# Designing a minibinder against a Chloroflexota cyclase family protein

Target sequence: MARGILLDVARYRALQRIEAGNPITRADLEATAQSEGMAIGEGDIVLVRTGNGAIWHDATAYLRAGGMSADASSWLASLRVQAVGADNMAWDDVGVVDPDLNVSLPGHLILLVRHGIYIIENLNLEELARDRCYEFTFICLPLKIQGATGSPVRPIAVVPVS

Starting binder: GITRYHLGGEEYRVYLLQPIPAALEEDPVPIGEEVELPVEGVLFTAVGELDEDEEEDPPYALTLDELREMARHIIRVRERRARRQ

Predicted structure:
């Protein structure tokens, strides 16, 4: 079963959006999950709201959007989640290049390359966040073909109305 | 966009988590059109309606394949719920 979890970090931090240079840490993810009463299980799909999805129409601002630190990505990988996603373009914080790792996108290395965990980018999470909907059924038919050309992918969240 | 679907006698809110790409040419099942979905030996009746909070824009409708996939997951959700009771 594709159980989906929303971690609304922007709301937890009382920010409209997470900016480059101030990445989301493991501690941010843990505290957000606790504040929402959510426990992440193996095989879950974890969606992280940075608040940057609200500005996707502003290409300059969106390209400078904040994202995940390497330790946040390592923590999610340690939980053996099935996939992750966010409302930014890169998942990773693109504001800082790590000179020690010599890798500009450490989350892609950790999650996708090392652990085979797919990353879903450019999500719109504003309506889920508005409704405070932190648990749902996630459906995204060809998750295994992320990065393939020409495949229509429509991620949806499904919640019972009673 | 949010759409409500009546599916197998229960109601669900469906959140679209990405913009509809302009290059997609799949035909959604129109809002208000009832379809039957034979899924895993269960026949689901499905029909969409506008969420009252989303009346300003065109309805966000699902394709037949998306409805079938949603029904497949709903079967599993209902089975897990029944085992807990």
């Amino acid at each position: 079963m594709a159980r989906g979890i929303l971690l609304d970090v922007a709301r937890y931090r009382a920010l409209q959006r997470i900016e480059a240079g101030n990445p989301i840490t493991r501690a941010d993810l843990e505290a957000t999950a606790q504040s929402e009463g959510m426990a992440i299980g193996e095989g879950d799909i974890v969606l992280v709201r940075t608040g940057n999805g609200a500005i996707w129409h502003d290409a300059t601002a969106y390209l400078r959007a904040g994202g995940m630190s390497a330790d946040a990505s390592s923590w999610l990988a340690s939980l053996r989640v099935q996939a992750v996603g966010a409302d930014n373009m890169a998942w990773d914080d693109v504001g800082v290049v790590d000179p020690d790792l010599n890798v500009s996108l450490p989350g892609h290395l950790i999650l996708l390359v090392r652990h085979g965990i797919y990353i879903i980018e450019n999500l719109n999470l504003e309506e889920l966040a508005r409704d405070r909907c932190y648990e749902f059924t996630f459906i995204c038919l060809p998750l295994k073909i992320q990065g393939a050309t020409g495949s229509p992918v429509r991620p949806i969240a499904v919640v019972p109305v009673s | 966009g949010i759409t409500r679907y009546h599916l197998g006698g229960e109601e669900y809110r469906v959140y679209l988590l990405q913009p509809i790409p302009a290059a997609l040419e799949e035909d959604p099942v129109p809002i208000g059109e009832e379809v039957e979905l034979p899924v895993e030996g269960v026949l689901f009746t499905a029909v969409g309606e506008l969420d009252e909070d989303e009346e300003e824009d065109p309805p966000y409708a699902l394709t037949l394949d998306e409805l079938r996939e949603m029904a497949r997951h709903i079967i599993r959700v209902r089975e897990r719920r029944a085992r807990r009771q």

All structures and binding changes here come from a model's predictions for each variant, not from experiments.

## Variant 1

Problem: Binder E11 pairs backbones with target V161, loop residue L24 has no lasting contact, and helical E66 forms a salt bridge with target R154. What do E11M, L24P and E66D do?

Solution: Predicted affinity decreases sharply, and no reliable pose emerges. The shorter aspartate may fail to reach R154.

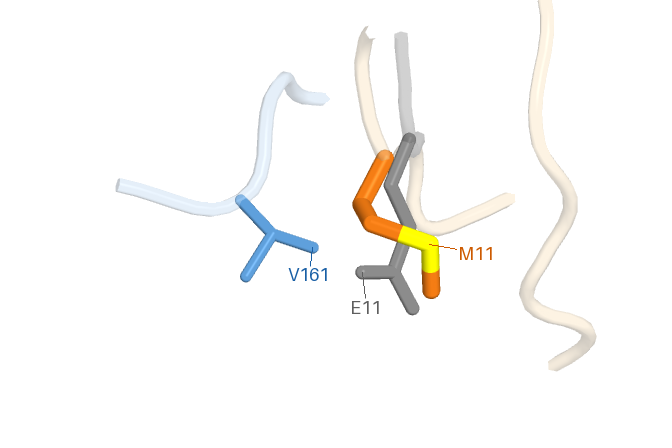
E11M beside target V161, with the old side chain gray, the new one orange and the target blue. Throughout, dashed lines are the polar contacts of just the one model drawn; the discussion ignores those that don't recur across predictions.

## Variant 2

Problem: Binder loop residue L62 rests against target I156. What happens when L62E joins E11R and E66A?

Solution: The combination is predicted to be very damaging, leaving the pose uncertain. Alanine cannot form a salt bridge, and glutamate probably suits nonpolar I156 poorly.

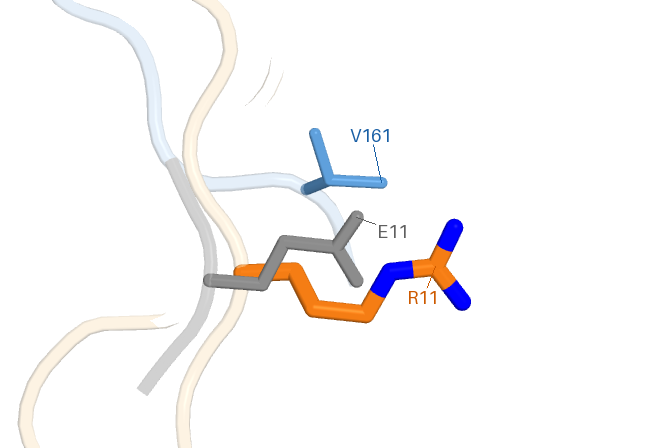
E11R beside target V161.

## Variant 3

Problem: Binder loop residue L17 nestles among target L128, F138, P155, I156 and A157. Binder Q18 hydrogen-bonds to target E121's backbone, and D65 grazes target L141. How do L17Y, Q18N and D65V fare?

Solution: The modelled interface deteriorates. Tyrosine additionally reaches target L47, L123 and L125, but may crowd the pocket. The shorter asparagine loses the E121 bond.

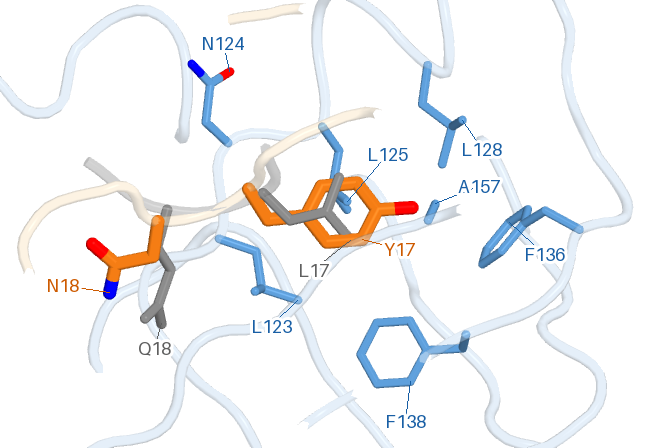
L17Y and Q18N near target L123, L128 and F138.

## Variant 4

Problem: Binder strand residue Y12 lies against target V158, V159 and P160. What follows from Y12W with L17Q and Q18Y?

Solution: Predicted affinity decreases. Tyrosine 18 keeps the E121 bond, but tryptophan loses V159 and glutamine 17 loses F138, I156 and A157. A polar side chain probably suits this hydrophobic pocket poorly.

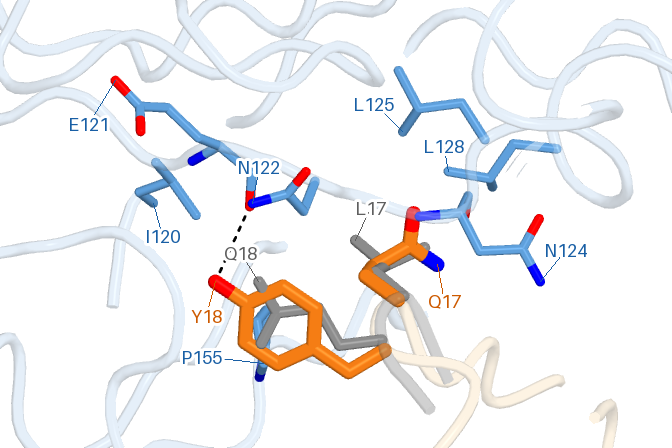
L17Q and Q18Y near target E121, L128 and P155.

## Variant 5

Problem: Binder loop residues P19 and P28 make no persistent contact, while helical V77 touches target M1. What do P19E, P28A and V77I do?

Solution: The modelled interface improves, and this variant becomes the reference. None of the new residues holds a steady contact. Elsewhere, binder Y15 reaches target C133, and binder H73 trades contact with target I139 for a hydrogen bond to T137. Any benefit may be indirect.

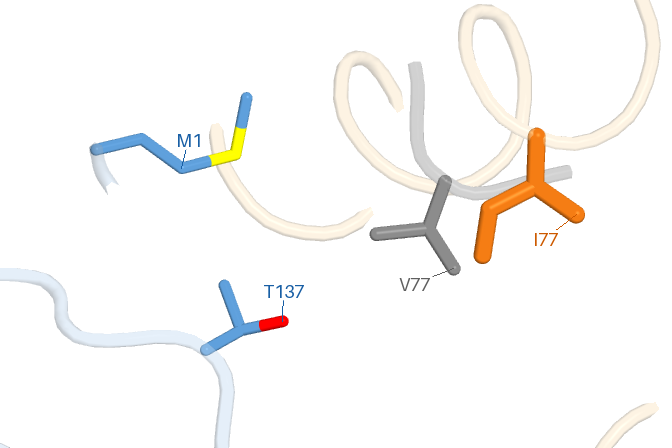
V77I with target M1 and T137.

## Variant 6

Problem: Binder L16 lies against target R154, just before pocket residue L17. How do Y12H, L16E and L17F compare with the reference?

Solution: They are predicted to be very harmful. The pose shifts, histidine keeps only target V158, and glutamate merely brushes the surface. Phenylalanine loses the backbone bond to target P155, again suggesting that a ring fits awkwardly.

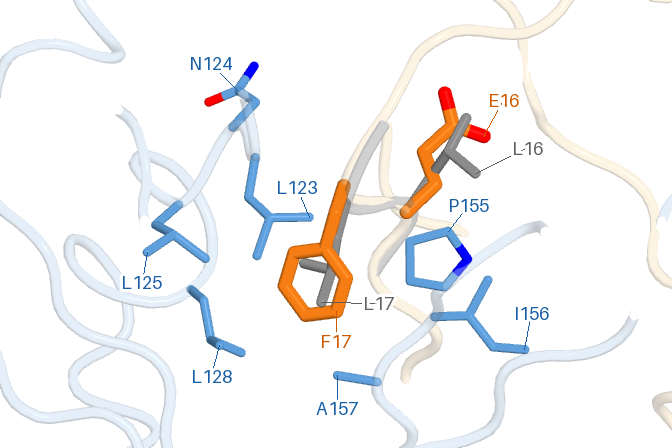
L17F and L16E near target N124, L128 and P155.

## Variant 7

Problem: Binder R4 grazes target V161, E25 touches target L143, and Y60 skims target R154. What comes of R4L, E25D and Y60F?

Solution: Predicted affinity decreases greatly. The binder shifts, positions 4 and 25 lose touch with the target, and binder G1 loses its bond to target E127. These peripheral contacts do not readily explain so large a loss.

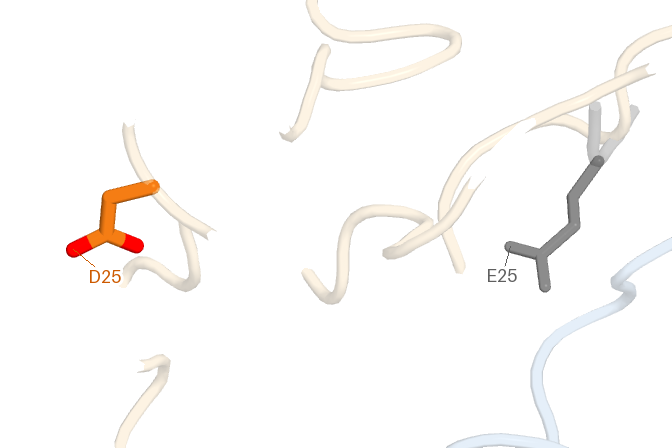
E25D, with the old binder laid onto the new pose and no target residue near enough to draw.

## Variant 8

Problem: Binder H73, in the helix, touches target M1 and hydrogen-bonds to T137. What does H73T do alongside Y12V and L17Q?

Solution: The modelled interface deteriorates badly. Threonine loses the hydrogen bond, valine keeps only target V158, and glutamine gives up target F138 and I156. Weaker packing along the strand and pocket probably contributes.

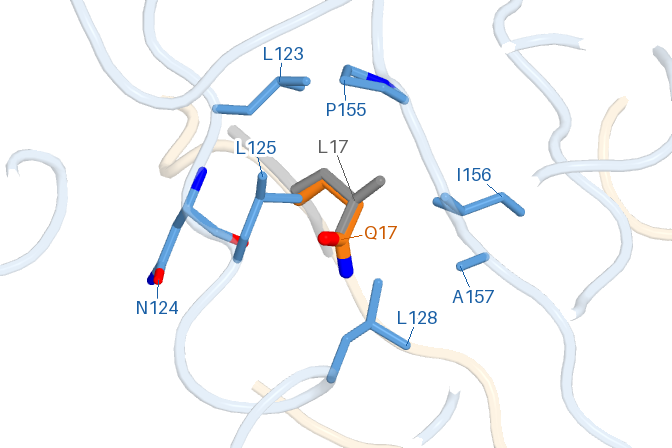
L17Q near target L128, P155 and A157.

## Variant 9

Problem: Binder I2 touches target E127, and strand residue V14 sits against target I156 and V158. How do I2V, R4Q and V14E fare?

Solution: The set is predicted to be severely damaging, with no dependable pose. A charge against those hydrophobic side chains is the likeliest cause, though it is not tested alone.

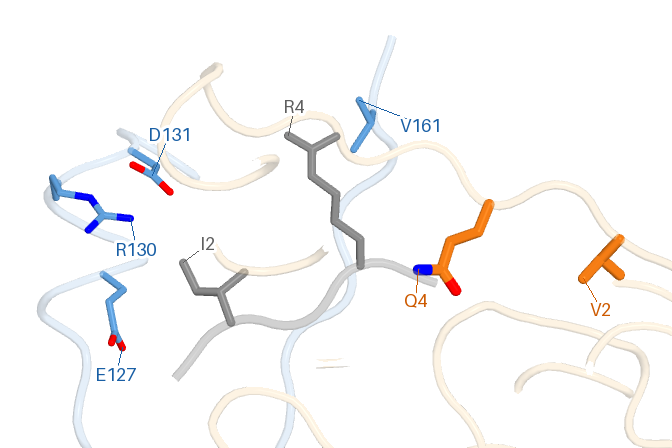
I2V and R4Q laid onto the earlier pose, near target E127, R130, D131 and V161.

## Variant 10

Problem: Binder I20 touches target L143, while A61's backbone and E66's carboxylate both hold target R154. What do I20V, A61Y and E66W do?

Solution: Predicted affinity decreases steeply. Valine touches R154 instead of L143, and tyrosine keeps the backbone bond. Tryptophan spreads across target I139, C140, L141, R154 and I156, which apparently cannot replace the salt bridge.

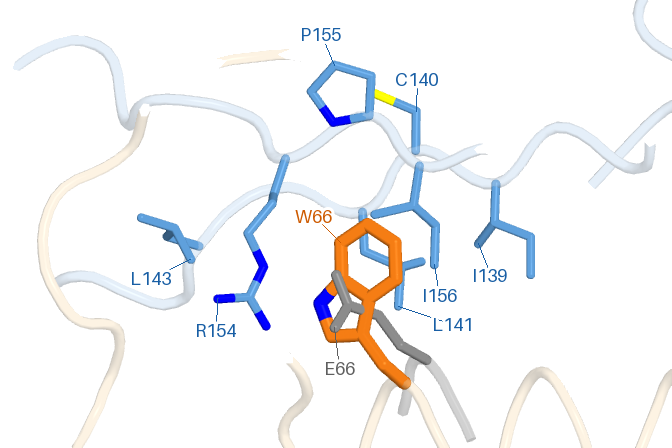
E66W near target I139, L141, R154 and I156.

## Variant 11

Problem: In the reference, binder loop residue E54 forms a salt bridge with target R130. What happens with E11M, E54D and E66W?

Solution: The modelled interface deteriorates greatly. Methionine preserves the contacts with target V161, but the salt bridges to R130 and R154 both disappear, making lost charge pairing the likely cause.

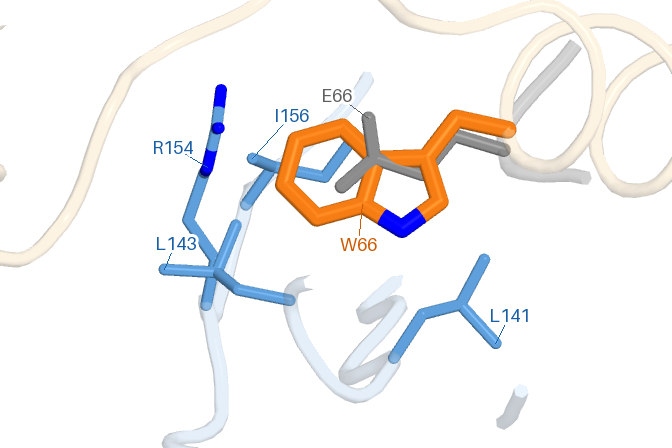
E66W near target L141, L143, R154 and I156.

## Variant 12

Problem: Binder Q18 bonds to target E121's backbone, E25 touches target L143, and loop residue D51 has no lasting contact. What follows from Q18R, E25L and D51P?

Solution: Together they are predicted to be advantageous, and this variant becomes the reference. Arginine bonds to the backbones of both E121 and V153, leucine offers L143 a nonpolar partner, and proline stays off the interface. Binder L24 gains backbone pairing with target Q146, though binder R13 loses a salt bridge to target D131. Better loop anchoring may explain the gain, but no mutation is isolated.

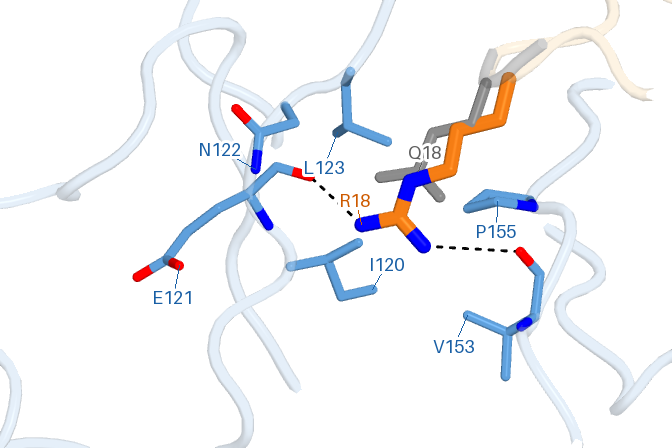
Q18R near target E121, V153 and P155.

## Variant 13

Problem: Binder A61 bonds to target R154, D65 now forms a salt bridge with target K144, and E69 touches target M1 and I139. What do A61G, D65E and E69L do?

Solution: Predicted affinity decreases drastically, and the binder cannot be placed reliably. Glycine may loosen the loop before the helix, but no contacts are available to confirm this.

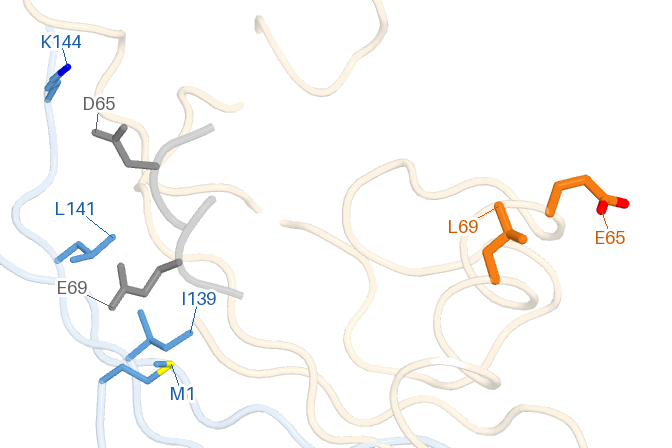
E69L and D65E laid onto the earlier pose, near target M1, I139, L141 and K144.

## Variant 14

Problem: Binder M70 reaches from the helix to target V158. How does M70V fare with L17V and H73Q?

Solution: The trio is predicted to be very harmful. Valine 70 still touches V158, but glutamine loses the bond to target T137. Valine 17 loses target F138, I156 and A157, probably because it is too short to fill the pocket.

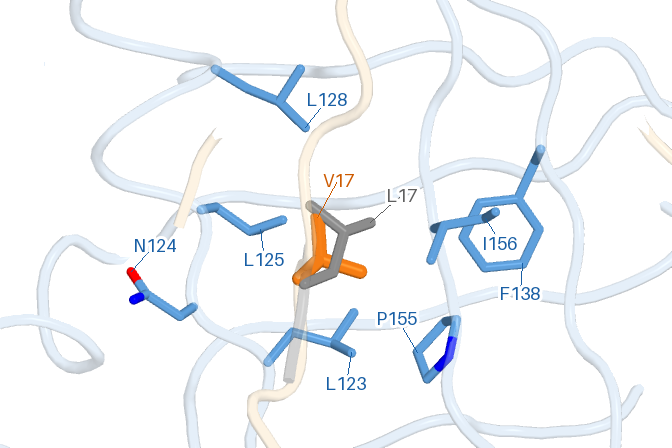
L17V near target L125, L128, F138 and P155.

## Variant 15

Problem: Binder L16 lies against target R154 and I156, R18 bonds to target E121 and V153, and P30 has no steady partner. What comes of L16V, R18Q and P30E?

Solution: The modelled interface deteriorates severely, with no trustworthy pose. Earlier references bind in the model with Q18, so that reversal seems unlikely to be the whole explanation.

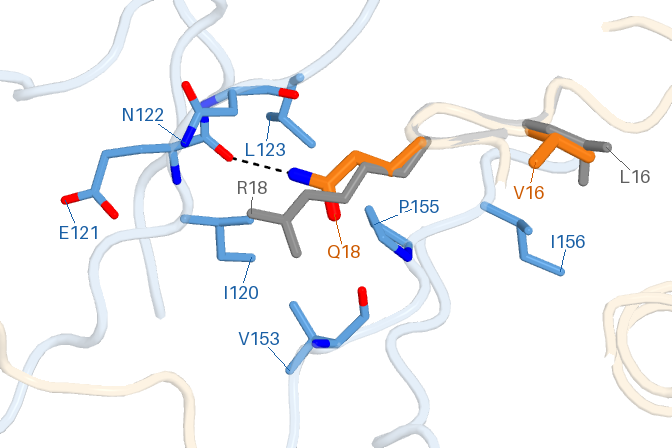
R18Q and L16V laid onto the earlier pose, near target E121, V153, P155 and I156.

## Variant 16

Problem: Binder G1 makes a backbone bond to target E127. What does G1M do together with E11L and E66Q?

Solution: Predicted affinity decreases sharply, and the pose is unresolved. Glutamine resembles glutamate in size but lacks the charge that pairs with target R154, a plausible contributor.

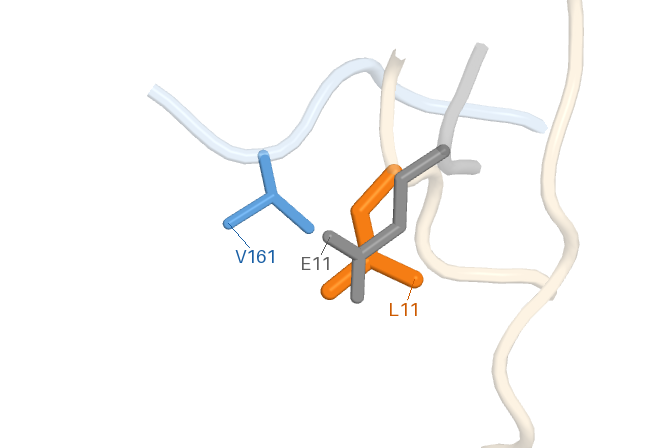
E11L laid onto the earlier pose, beside target V161.

## Variant 17

Problem: Binder R18, E66 and H73 make polar contacts with target E121 and V153, R154, and T137, respectively. What happens with R18G, E66Q and H73E?

Solution: These mutations are predicted to be highly damaging. Glycine loses both hydrogen bonds, glutamine swaps the salt bridge for a bond to R154's backbone, and glutamate no longer bonds to T137. The losses probably add up.

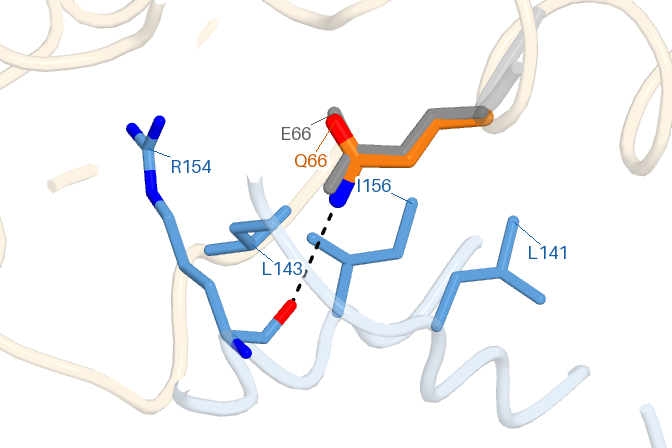
E66Q near target L141, R154 and I156.

## What this target wants

The best design is variant 12, which carries P19E, P28A, V77I, Q18R, E25L and D51P. Its modelled interface is confident and improves on the start.

Final binder: GITRYHLGGEEYRVYLLREIPAALLEDAVPIGEEVELPVEGVLFTAVGELPEDEEEDPPYALTLDELREMARHIIRIRERRARRQ

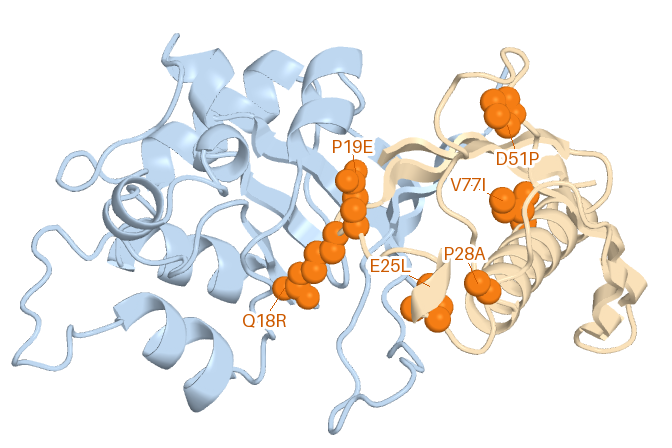
The final complex, with the target pale blue, the binder pale orange and side chains changed from the start as orange spheres.

The predictions favor a binder strand that pairs with target A157, V159 and V161, with Y12, V14 and L16 covering the nearby hydrophobic surface and Y15 hydrogen-bonding to target D131. At binder position 17 they favor leucine, since every variant with an aromatic, polar or shorter replacement fares worse. A long hydrogen-bond donor such as R18 appears to suit target E121 and V153, and nonpolar L25 suits target L143.

On the binder's helix, the predictions favor E66 opposite target R154 and H73 beside target T137. Every variant that changes either has much lower predicted affinity, even when it adds packing. They also argue against placing acids at binder positions 14, 16 and 62, near target I156. Because mutations always come in groups, each preference remains an inference.